Scientist: The target is a bacterial four helix bundle protein: MKINKLEDIEAWQRARKLVQEIYRITARDGFSKDFGLRDQIRRAAVSIMSSIAEGFGRRSNREFANFLNYSHGSTAEVQSHFYVALDQSYIEKKTFNSLYKQCDEISRMVLSLSKYLRKK

The starting nanobody, numbered sequentially along the chain, is: QVQLQESGGGLVQPGGSLRLSCAASGDISKFLLMGWYRQSPGKQRELVATIFSNGRTFHVYSVKGRFTISRENAKNAWYLQMNSLKPEDTGVYYCHAWRIGSPDSWGQGTQVTVSS

The two are predicted to dock like this:
Amino acid sequence: MKINKLEDIEAWQRARKLVQEIYRITARDGFSKDFGLRDQIRRAAVSIMSSIAEGFGRRSNREFANFLNYSHGSTAEVQSHFYVALDQSYIEKKTFNSLYKQCDEISRMVLSLSKYLRKK
Amino acid sequence: QVQLQESGGGLVQPGGSLRLSCAASGDISKFLLMGWYRQSPGKQRELVATIFSNGRTFHVYSVKGRFTISRENAKNAWYLQMNSLKPEDTGVYYCHAWRIGSPDSWGQGTQVTVSS
Repeated sequence: MKINKLEDIEAWQRARKLVQEIYRITARDGFSKDFGLRDQIRRAAVSIMSSIAEGFGRRSNREFANFLNYSHGSTAEVQSHFYVALDQSYIEKKTFNSLYKQCDEISRMVLSLSKYLRKK
Repeated sequence: QVQLQESGGGLVQPGGSLRLSCAASGDISKFLLMGWYRQSPGKQRELVATIFSNGRTFHVYSVKGRFTISRENAKNAWYLQMNSLKPEDTGVYYCHAWRIGSPDSWGQGTQVTVSS
């Protein structure tokens, strides 16, 4: 796949959708009142988007790949926050499973793209 | 619906500088990203620079080191400082922003012309 624009990166588009979902669920009831967890998960989610974008702005494929690995780390941080949200009953198990899976999909995409870029 | 208005475009010689401003009609602290696009003659609109709510910035490689995006939440504005301008930078510059629950917001555009 030829990537000419930030918007052409599928993982970035998926991360944008995940951010929308996270802002929606963290605006609800008890979750919205846990300012600490709410703000932490929102910042980690935005970091997925910003890390992909920063990598795309770099000169080389190797640098881009490095930032994609950083975005994978931010995705794992979001997953860790979902466990806390589940334990506090801010989200139901069905919601947790769906969001966790979306994170897994993003992680697979950024790691796969990273691997591809390193071979070039 | 937040409205965006660009200013600061104009005609400048190669090597010169311009500072673009985007004024928003509402509270920009609620945007997750704010940025600048440009459209050169005969080409598609392309992203130039973005600032995210977490403060991190992105600049396309062709402008890195020459252009700097910044924001002032208190003034509901963000900026593009354009130094060392080249004829290739000629185009219409649009400010752009996105907040949760709304479509992307766009300004009307401001012309930047770099010509000797």

All structures and binding effects here are computed, and none were measured.

What does Phe58Trp do? In the nanobody's CDR2, Phe58 rests against the target's Ala53, Phe56 and Gly57.

Colleague: It is expected to hurt badly, and the model cannot place the nanobody reliably. The larger indole may not fit so close to the helix.

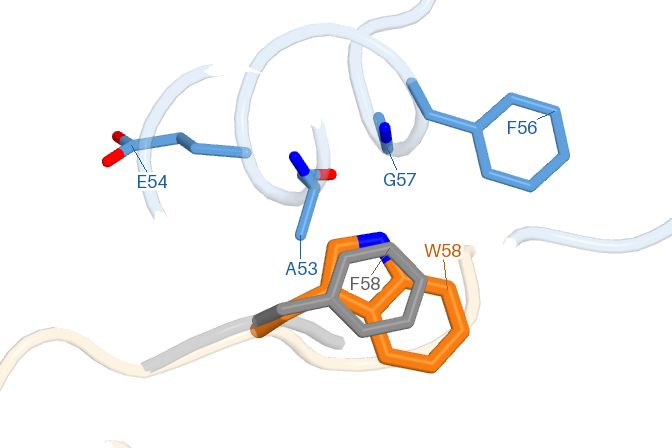
Phe58Trp near Ala53, Phe56 and Gly57, with the old side chain gray, the new one orange and target residues blue. In every panel, a dashed line is a polar contact in that particular model; some don't hold up in repeat predictions, and the text doesn't count them.

Scientist: And Trp98Thr in CDR3, where the tryptophan lies against the target's Arg16 and Gln20?

Colleague: A large predicted loss, with no dependable binding mode. Threonine is probably too small to cover those long side chains.

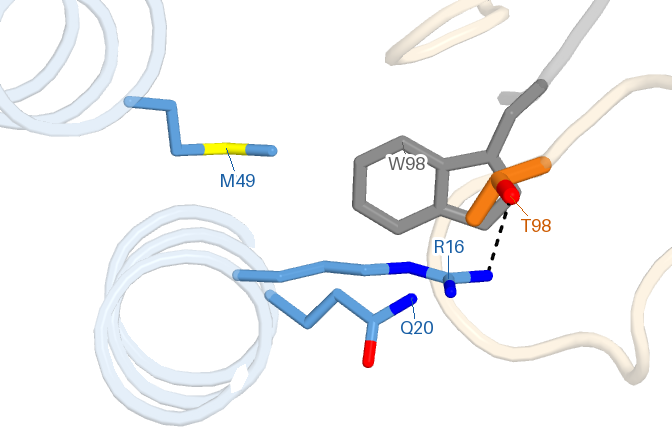
Trp98Thr near the target's Arg16 and Gln20.

Scientist: Phe52 in CDR2 touches the target's Met49, Ser50 and Ala53. How does Phe52Met fare?

Colleague: It comes out far behind in the prediction, its placement uncertain. Methionine is hydrophobic too, but may lack the flat, rigid shape this patch needs.

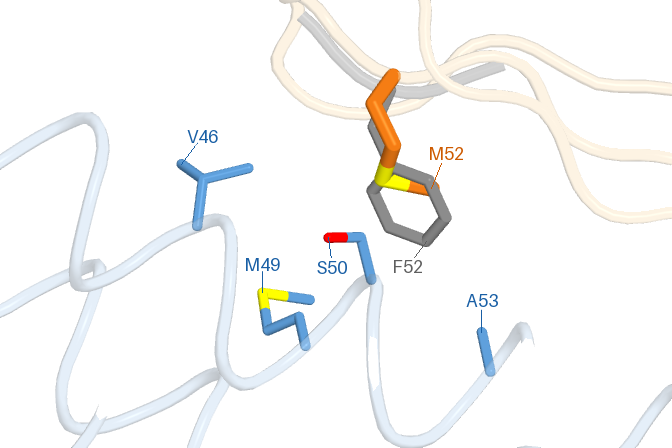
Phe52Met overlaid on the earlier pose, near the target's Met49, Ser50 and Ala53.

Scientist: What about Leu32Asp in CDR1? The leucine leans on the target's Tyr23.

Colleague: That is expected to hurt greatly, and no convincing complex forms. It likely trades a nonpolar contact for a charge that is costly to bury.

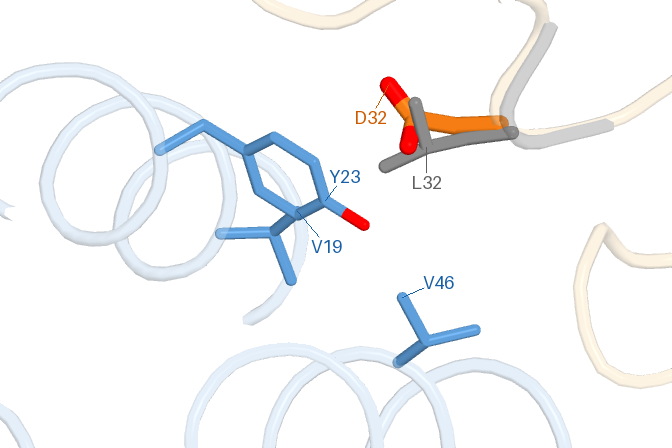
Leu32Asp overlaid on the earlier pose, near the target's Tyr23 and Val46.

Scientist: Ser53 in CDR2 only grazes the target's Val46. What happens with Ser53Ile?

Colleague: The prediction is essentially unchanged, so serine stays. Isoleucine does nestle against Val46, but that contact apparently adds little.

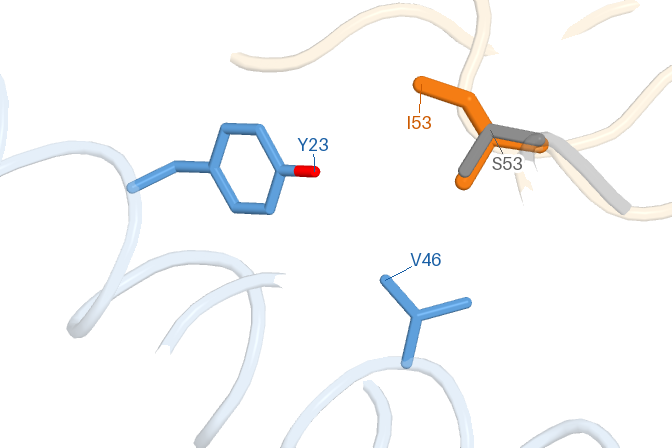
Ser53Ile near the target's Tyr23 and Val46.

Scientist: And Leu33Pro + Asn54Tyr? Leu33 in CDR1 touches the target's Trp12, while Asn54 in CDR2 hydrogen-bonds to its Ser50.

Colleague: Together they give a large predicted loss and an unresolved pose. Proline could distort the backbone or tyrosine could crowd the helix, but the two can't be separated.

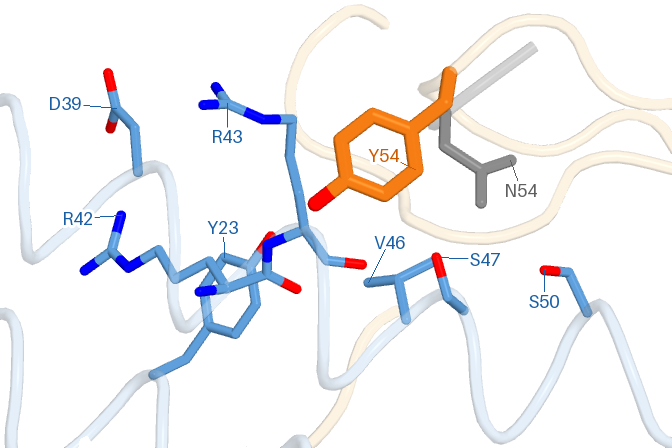
Asn54Tyr overlaid on the earlier pose, near the target's Val46, Ser47 and Ser50.

Scientist: How about Phe52Tyr + Ile100Tyr? Phe52 has its Met49, Ser50 and Ala53 patch, and Ile100 in CDR3 meets the target's Gln20 and Tyr23.

Colleague: The pair comes out far behind in the prediction, with no trustworthy arrangement. Either the hydroxyl at 52 or the bulk at 100 might be responsible.

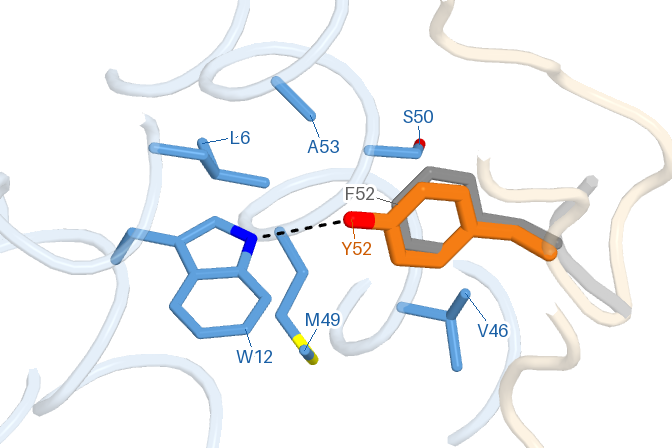
Phe52Tyr near the target's Trp12, Met49, Ser50 and Ala53.

Scientist: What does Phe52Glu do on that same patch?

Colleague: It is expected to hurt severely, leaving the docking in doubt. A carboxylate seems a poor partner for the target's nonpolar Met49 and Ala53.

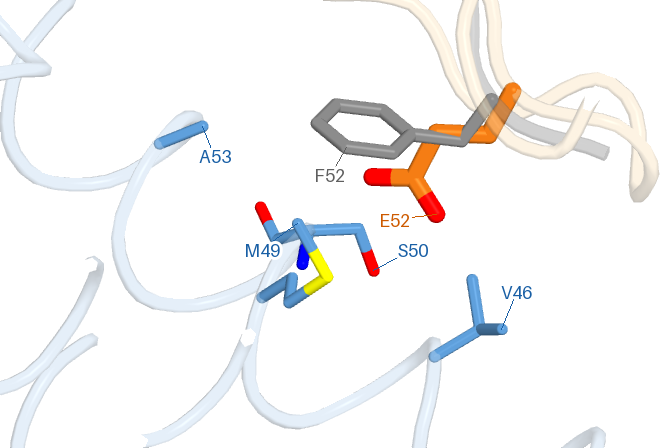
Phe52Glu overlaid on the earlier pose, near the target's Met49, Ser50 and Ala53.

Scientist: And Trp98Glu, replacing the ring that covers the target's Arg16 and Gln20?

Colleague: The predicted loss is large, and no clear pose emerges. Glutamate could in principle pair with Arg16, but as with threonine, losing the broad ring seems to matter most.

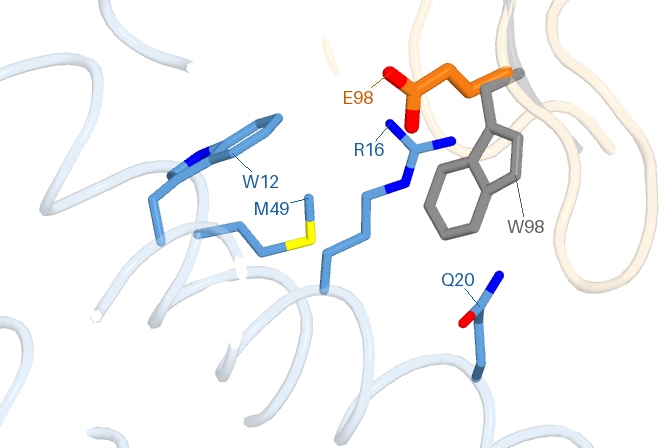
Trp98Glu overlaid on the earlier pose, near the target's Arg16 and Gln20.

Scientist: What about Arg99Glu + Ile100Pro in CDR3? Arg99 has no lasting target contact, and Ile100 touches Gln20 and Tyr23.

Colleague: That is a predicted gain, and it replaces the starting design as the current lead. Pro100 keeps both contacts, Glu99 still has no steady partner, and the nanobody's Leu33 reaches the target's Met49. Proline may stiffen the loop, or the charge reversal may help; this variant can't tell us which.

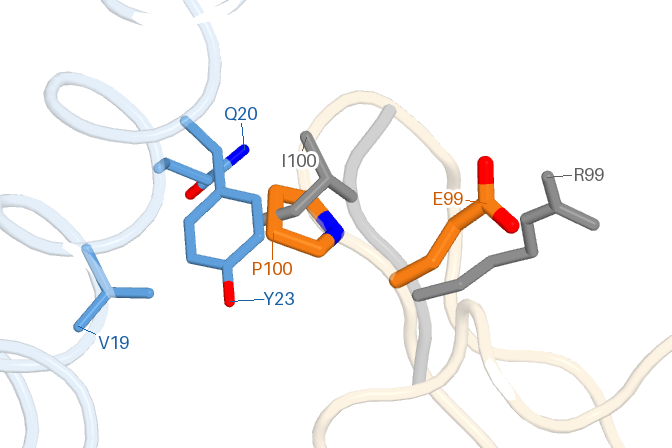
Arg99Glu + Ile100Pro, with the target's Val19, Gln20 and Tyr23.

Scientist: On that lead, what does Asn54Asp do? The asparagine hydrogen-bonds to the target's Ser50.

Colleague: It is expected to help, and joins the current lead. Asp54 keeps that bond, and the nanobody's Arg56 gains hydrogen bonds to the target's Ser47 and Ser50. Phe52 adds the target's Trp12, though Leu33 loses Met49. The carboxylate may hold the nearby arginine in position.

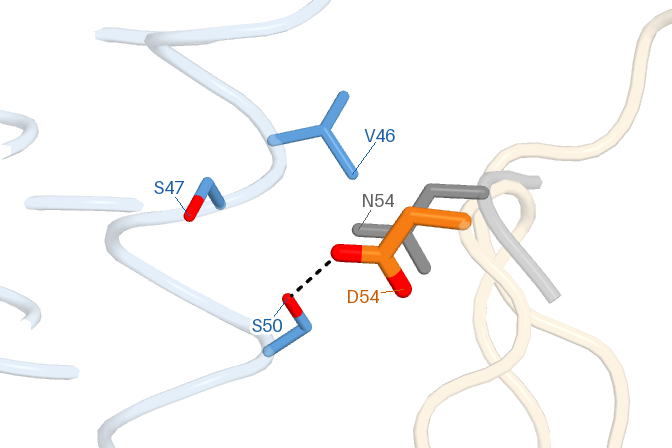
Asn54Asp near the target's Val46, Ser47 and Ser50.

Scientist: Besides those bonds, Arg56 in CDR2 lies along the target's Ser50, Ser51 and Glu54, forming a salt bridge with Glu54. How does Arg56Phe fare?

Colleague: It comes out far behind in the prediction, without a credible placement. A phenyl ring can supply neither the charge nor the hydrogen bonds, which likely explains it.

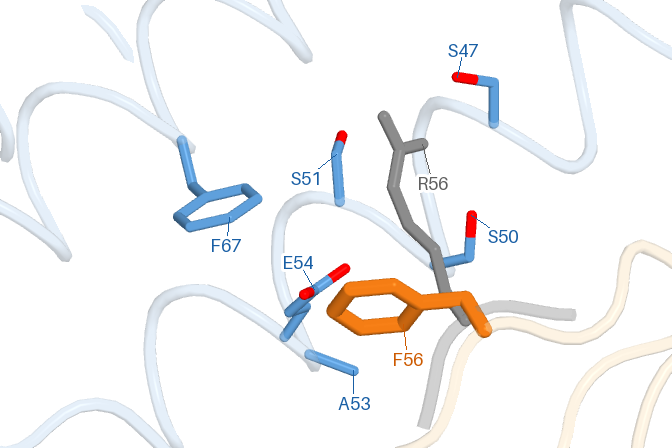
Arg56Phe overlaid on the earlier pose, near the target's Ser47, Ser50, Ser51 and Glu54.

Scientist: And Phe52Gln, now that the ring touches the target's Trp12 as well as Met49, Ser50 and Ala53?

Colleague: A large predicted loss, with the pose uncertain. Like methionine and glutamate, glutamine probably can't reproduce the ring's close fit.

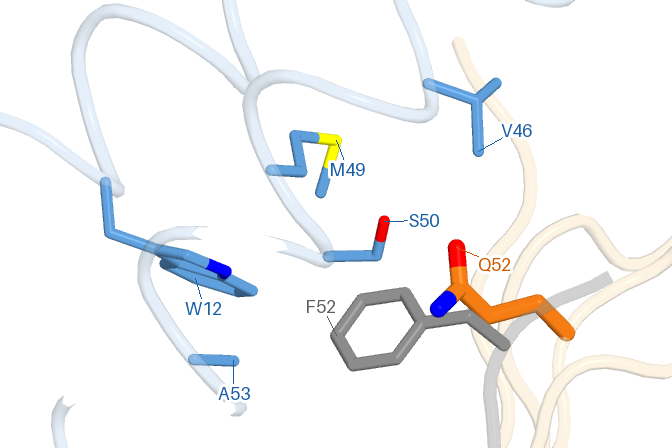
Phe52Gln near the target's Trp12, Met49, Ser50 and Ala53.

Scientist: In the current lead, Pro100 touches just the target's Tyr23. What does the reversion Pro100Ile do?

Colleague: It is expected to hurt considerably. Isoleucine reaches the target's Val19, Gln20 and Tyr23, while the nanobody's Trp98 loses Val19. So touching more residues isn't necessarily better. Since Glu99 remains, proline itself matters here, perhaps by shaping the loop so that Trp98 seats well.

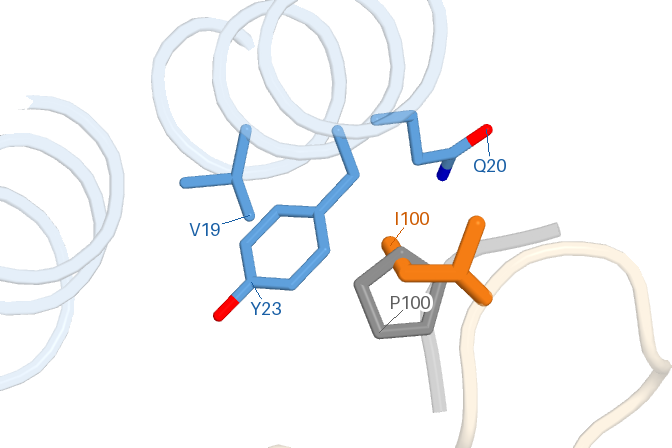
Pro100Ile near the target's Val19, Gln20 and Tyr23.

Scientist: Leu32 now contacts the target's Tyr23 and Val46. What about Leu32Ile?

Colleague: It comes out ahead in the prediction and is carried into the current lead. Its partners are the same, so contacts don't explain the gain. Unlike aspartate it stays nonpolar, and its branching may fit better.

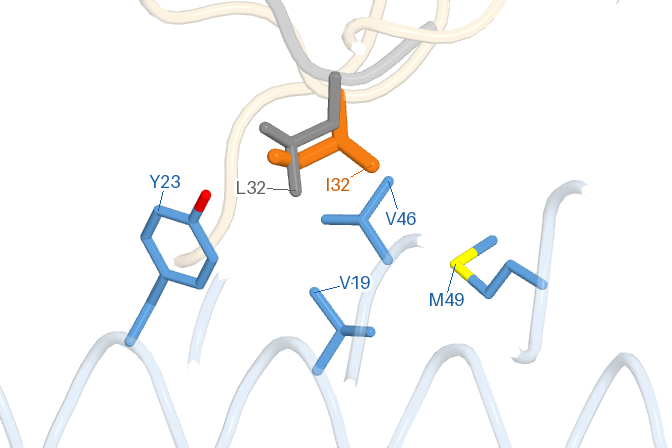
Leu32Ile near the target's Tyr23 and Val46.

Scientist: And Ser53Thr, where serine just brushes the target's Val46?

Colleague: The predicted effect is about neutral, and the current lead stands. Threonine makes fuller contact with Val46, but like isoleucine brings no evident benefit.

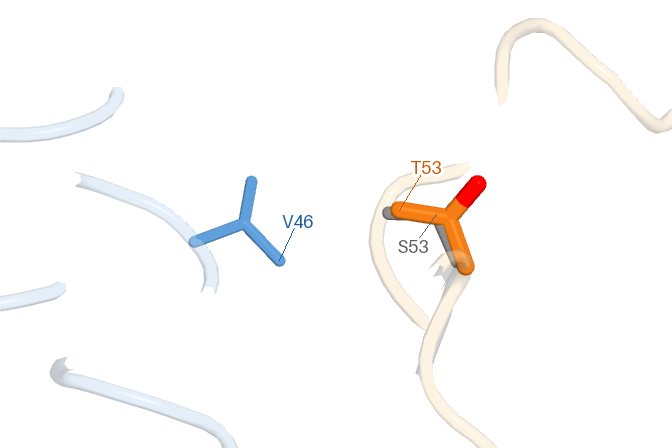
Ser53Thr beside the target's Val46.

Scientist: How about Arg56Lys + Trp98Glu? Arg56 bonds with the target's Ser47, Ser50 and Glu54, and Trp98 covers its Arg16, Val19 and Gln20.

Colleague: The predicted loss is large, with no settled binding mode. Lysine keeps the charge with fewer hydrogen-bonding options, but Trp98Glu was already damaging alone, so lysine can't be judged.

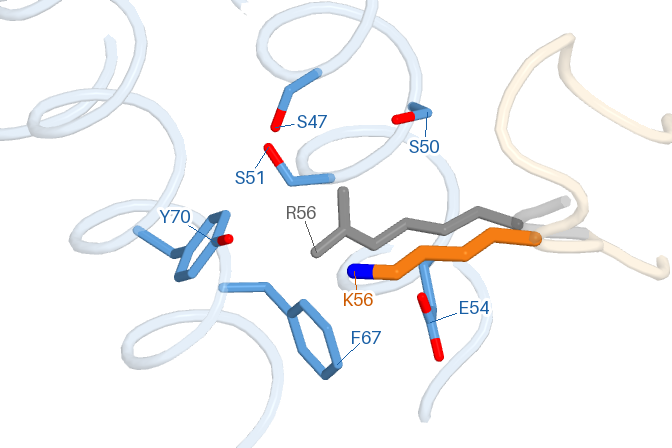
Arg56Lys overlaid on the earlier pose, near the target's Ser47, Ser50 and Glu54.

Scientist: What of Arg56Val + Pro100Ile, replacing that same arginine and the proline against the target's Tyr23?

Colleague: This variant comes out far behind in the prediction and can't be placed reliably. Valine can't form the salt bridge, but the reversion is costly by itself, so valine's share is unclear.

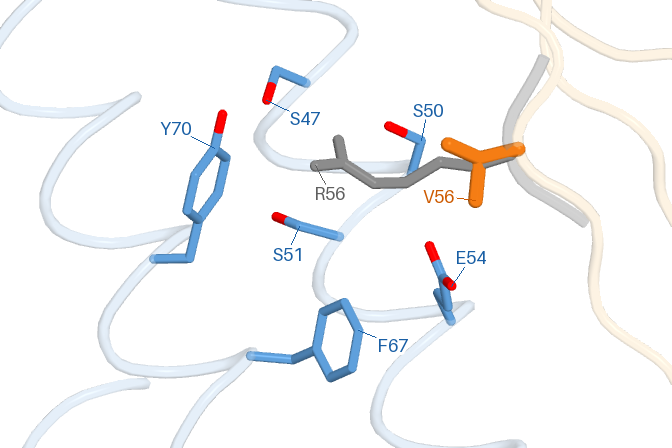
Arg56Val overlaid on the earlier pose, near the target's Ser47, Ser50 and Glu54.

Scientist: And Arg56Ser + Trp98Glu, at the arginine paired with the target's Glu54 and the tryptophan over its Arg16, Val19 and Gln20?

Colleague: They are expected to hurt heavily, and the complex is poorly defined. Serine is probably too short to reach Glu54, though losing the tryptophan could suffice.

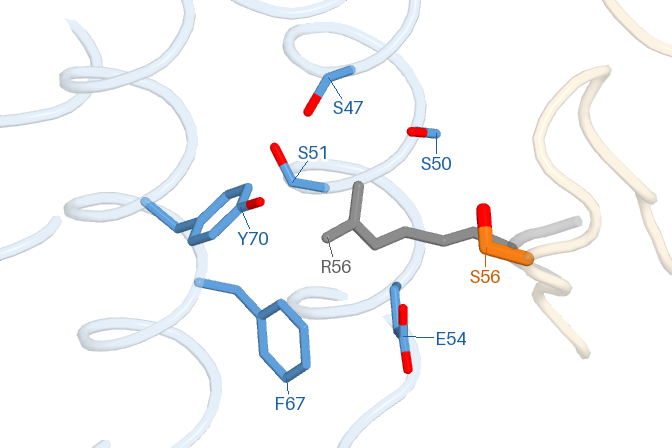
Arg56Ser overlaid on the earlier pose, near the target's Ser47, Ser50 and Glu54.

Scientist: Which design is best overall?

Colleague: The one carrying Leu32Ile + Asn54Asp + Arg99Glu + Ile100Pro. It comes out far ahead of the start in the prediction, with a confidently modelled interface.

Its sequence is: QVQLQESGGGLVQPGGSLRLSCAASGDISKFILMGWYRQSPGKQRELVATIFSDGRTFHVYSVKGRFTISRENAKNAWYLQMNSLKPEDTGVYYCHAWEPGSPDSWGQGTQVTVSS

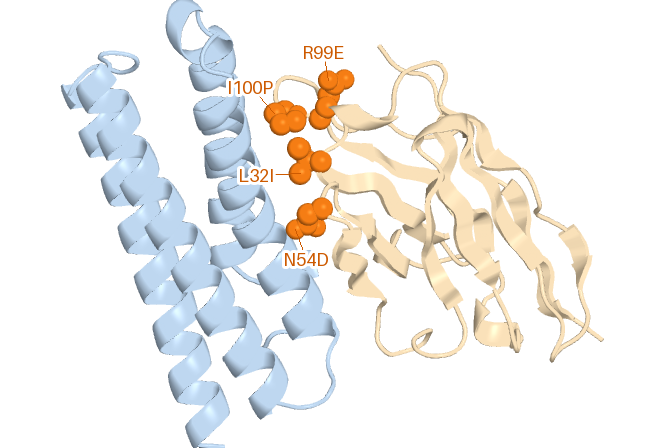
The final complex, with the target pale blue, the nanobody pale orange and the changed side chains as orange spheres.

Scientist: So what does this target want from a binder?

Colleague: The predictions favor three well-fitted aromatics: Phe52 on the target's Trp12, Met49, Ser50 and Ala53, Phe58 on its Leu6, Ala53, Phe56 and Gly57, and Trp98 over its Arg16, Val19 and Gln20. The polar patch of Ser47, Ser50 and Glu54 suits the nanobody's Arg56, with Asp54 alongside. Against the target's Tyr23, they favor nonpolar Ile32 and Pro100.

The nanobody's Tyr37 also hydrogen-bonds to the target's Glu7, and its Asp104 pairs with Arg16, though neither was varied. Position 53 tolerates serine, threonine or isoleucine, and Glu99's own contribution is unknown.

The predictions argue against giving up the rings at 52 and 98, enlarging the ring at 58, putting an acid at 32, swapping Arg56 for phenylalanine, or returning Pro100 to isoleucine.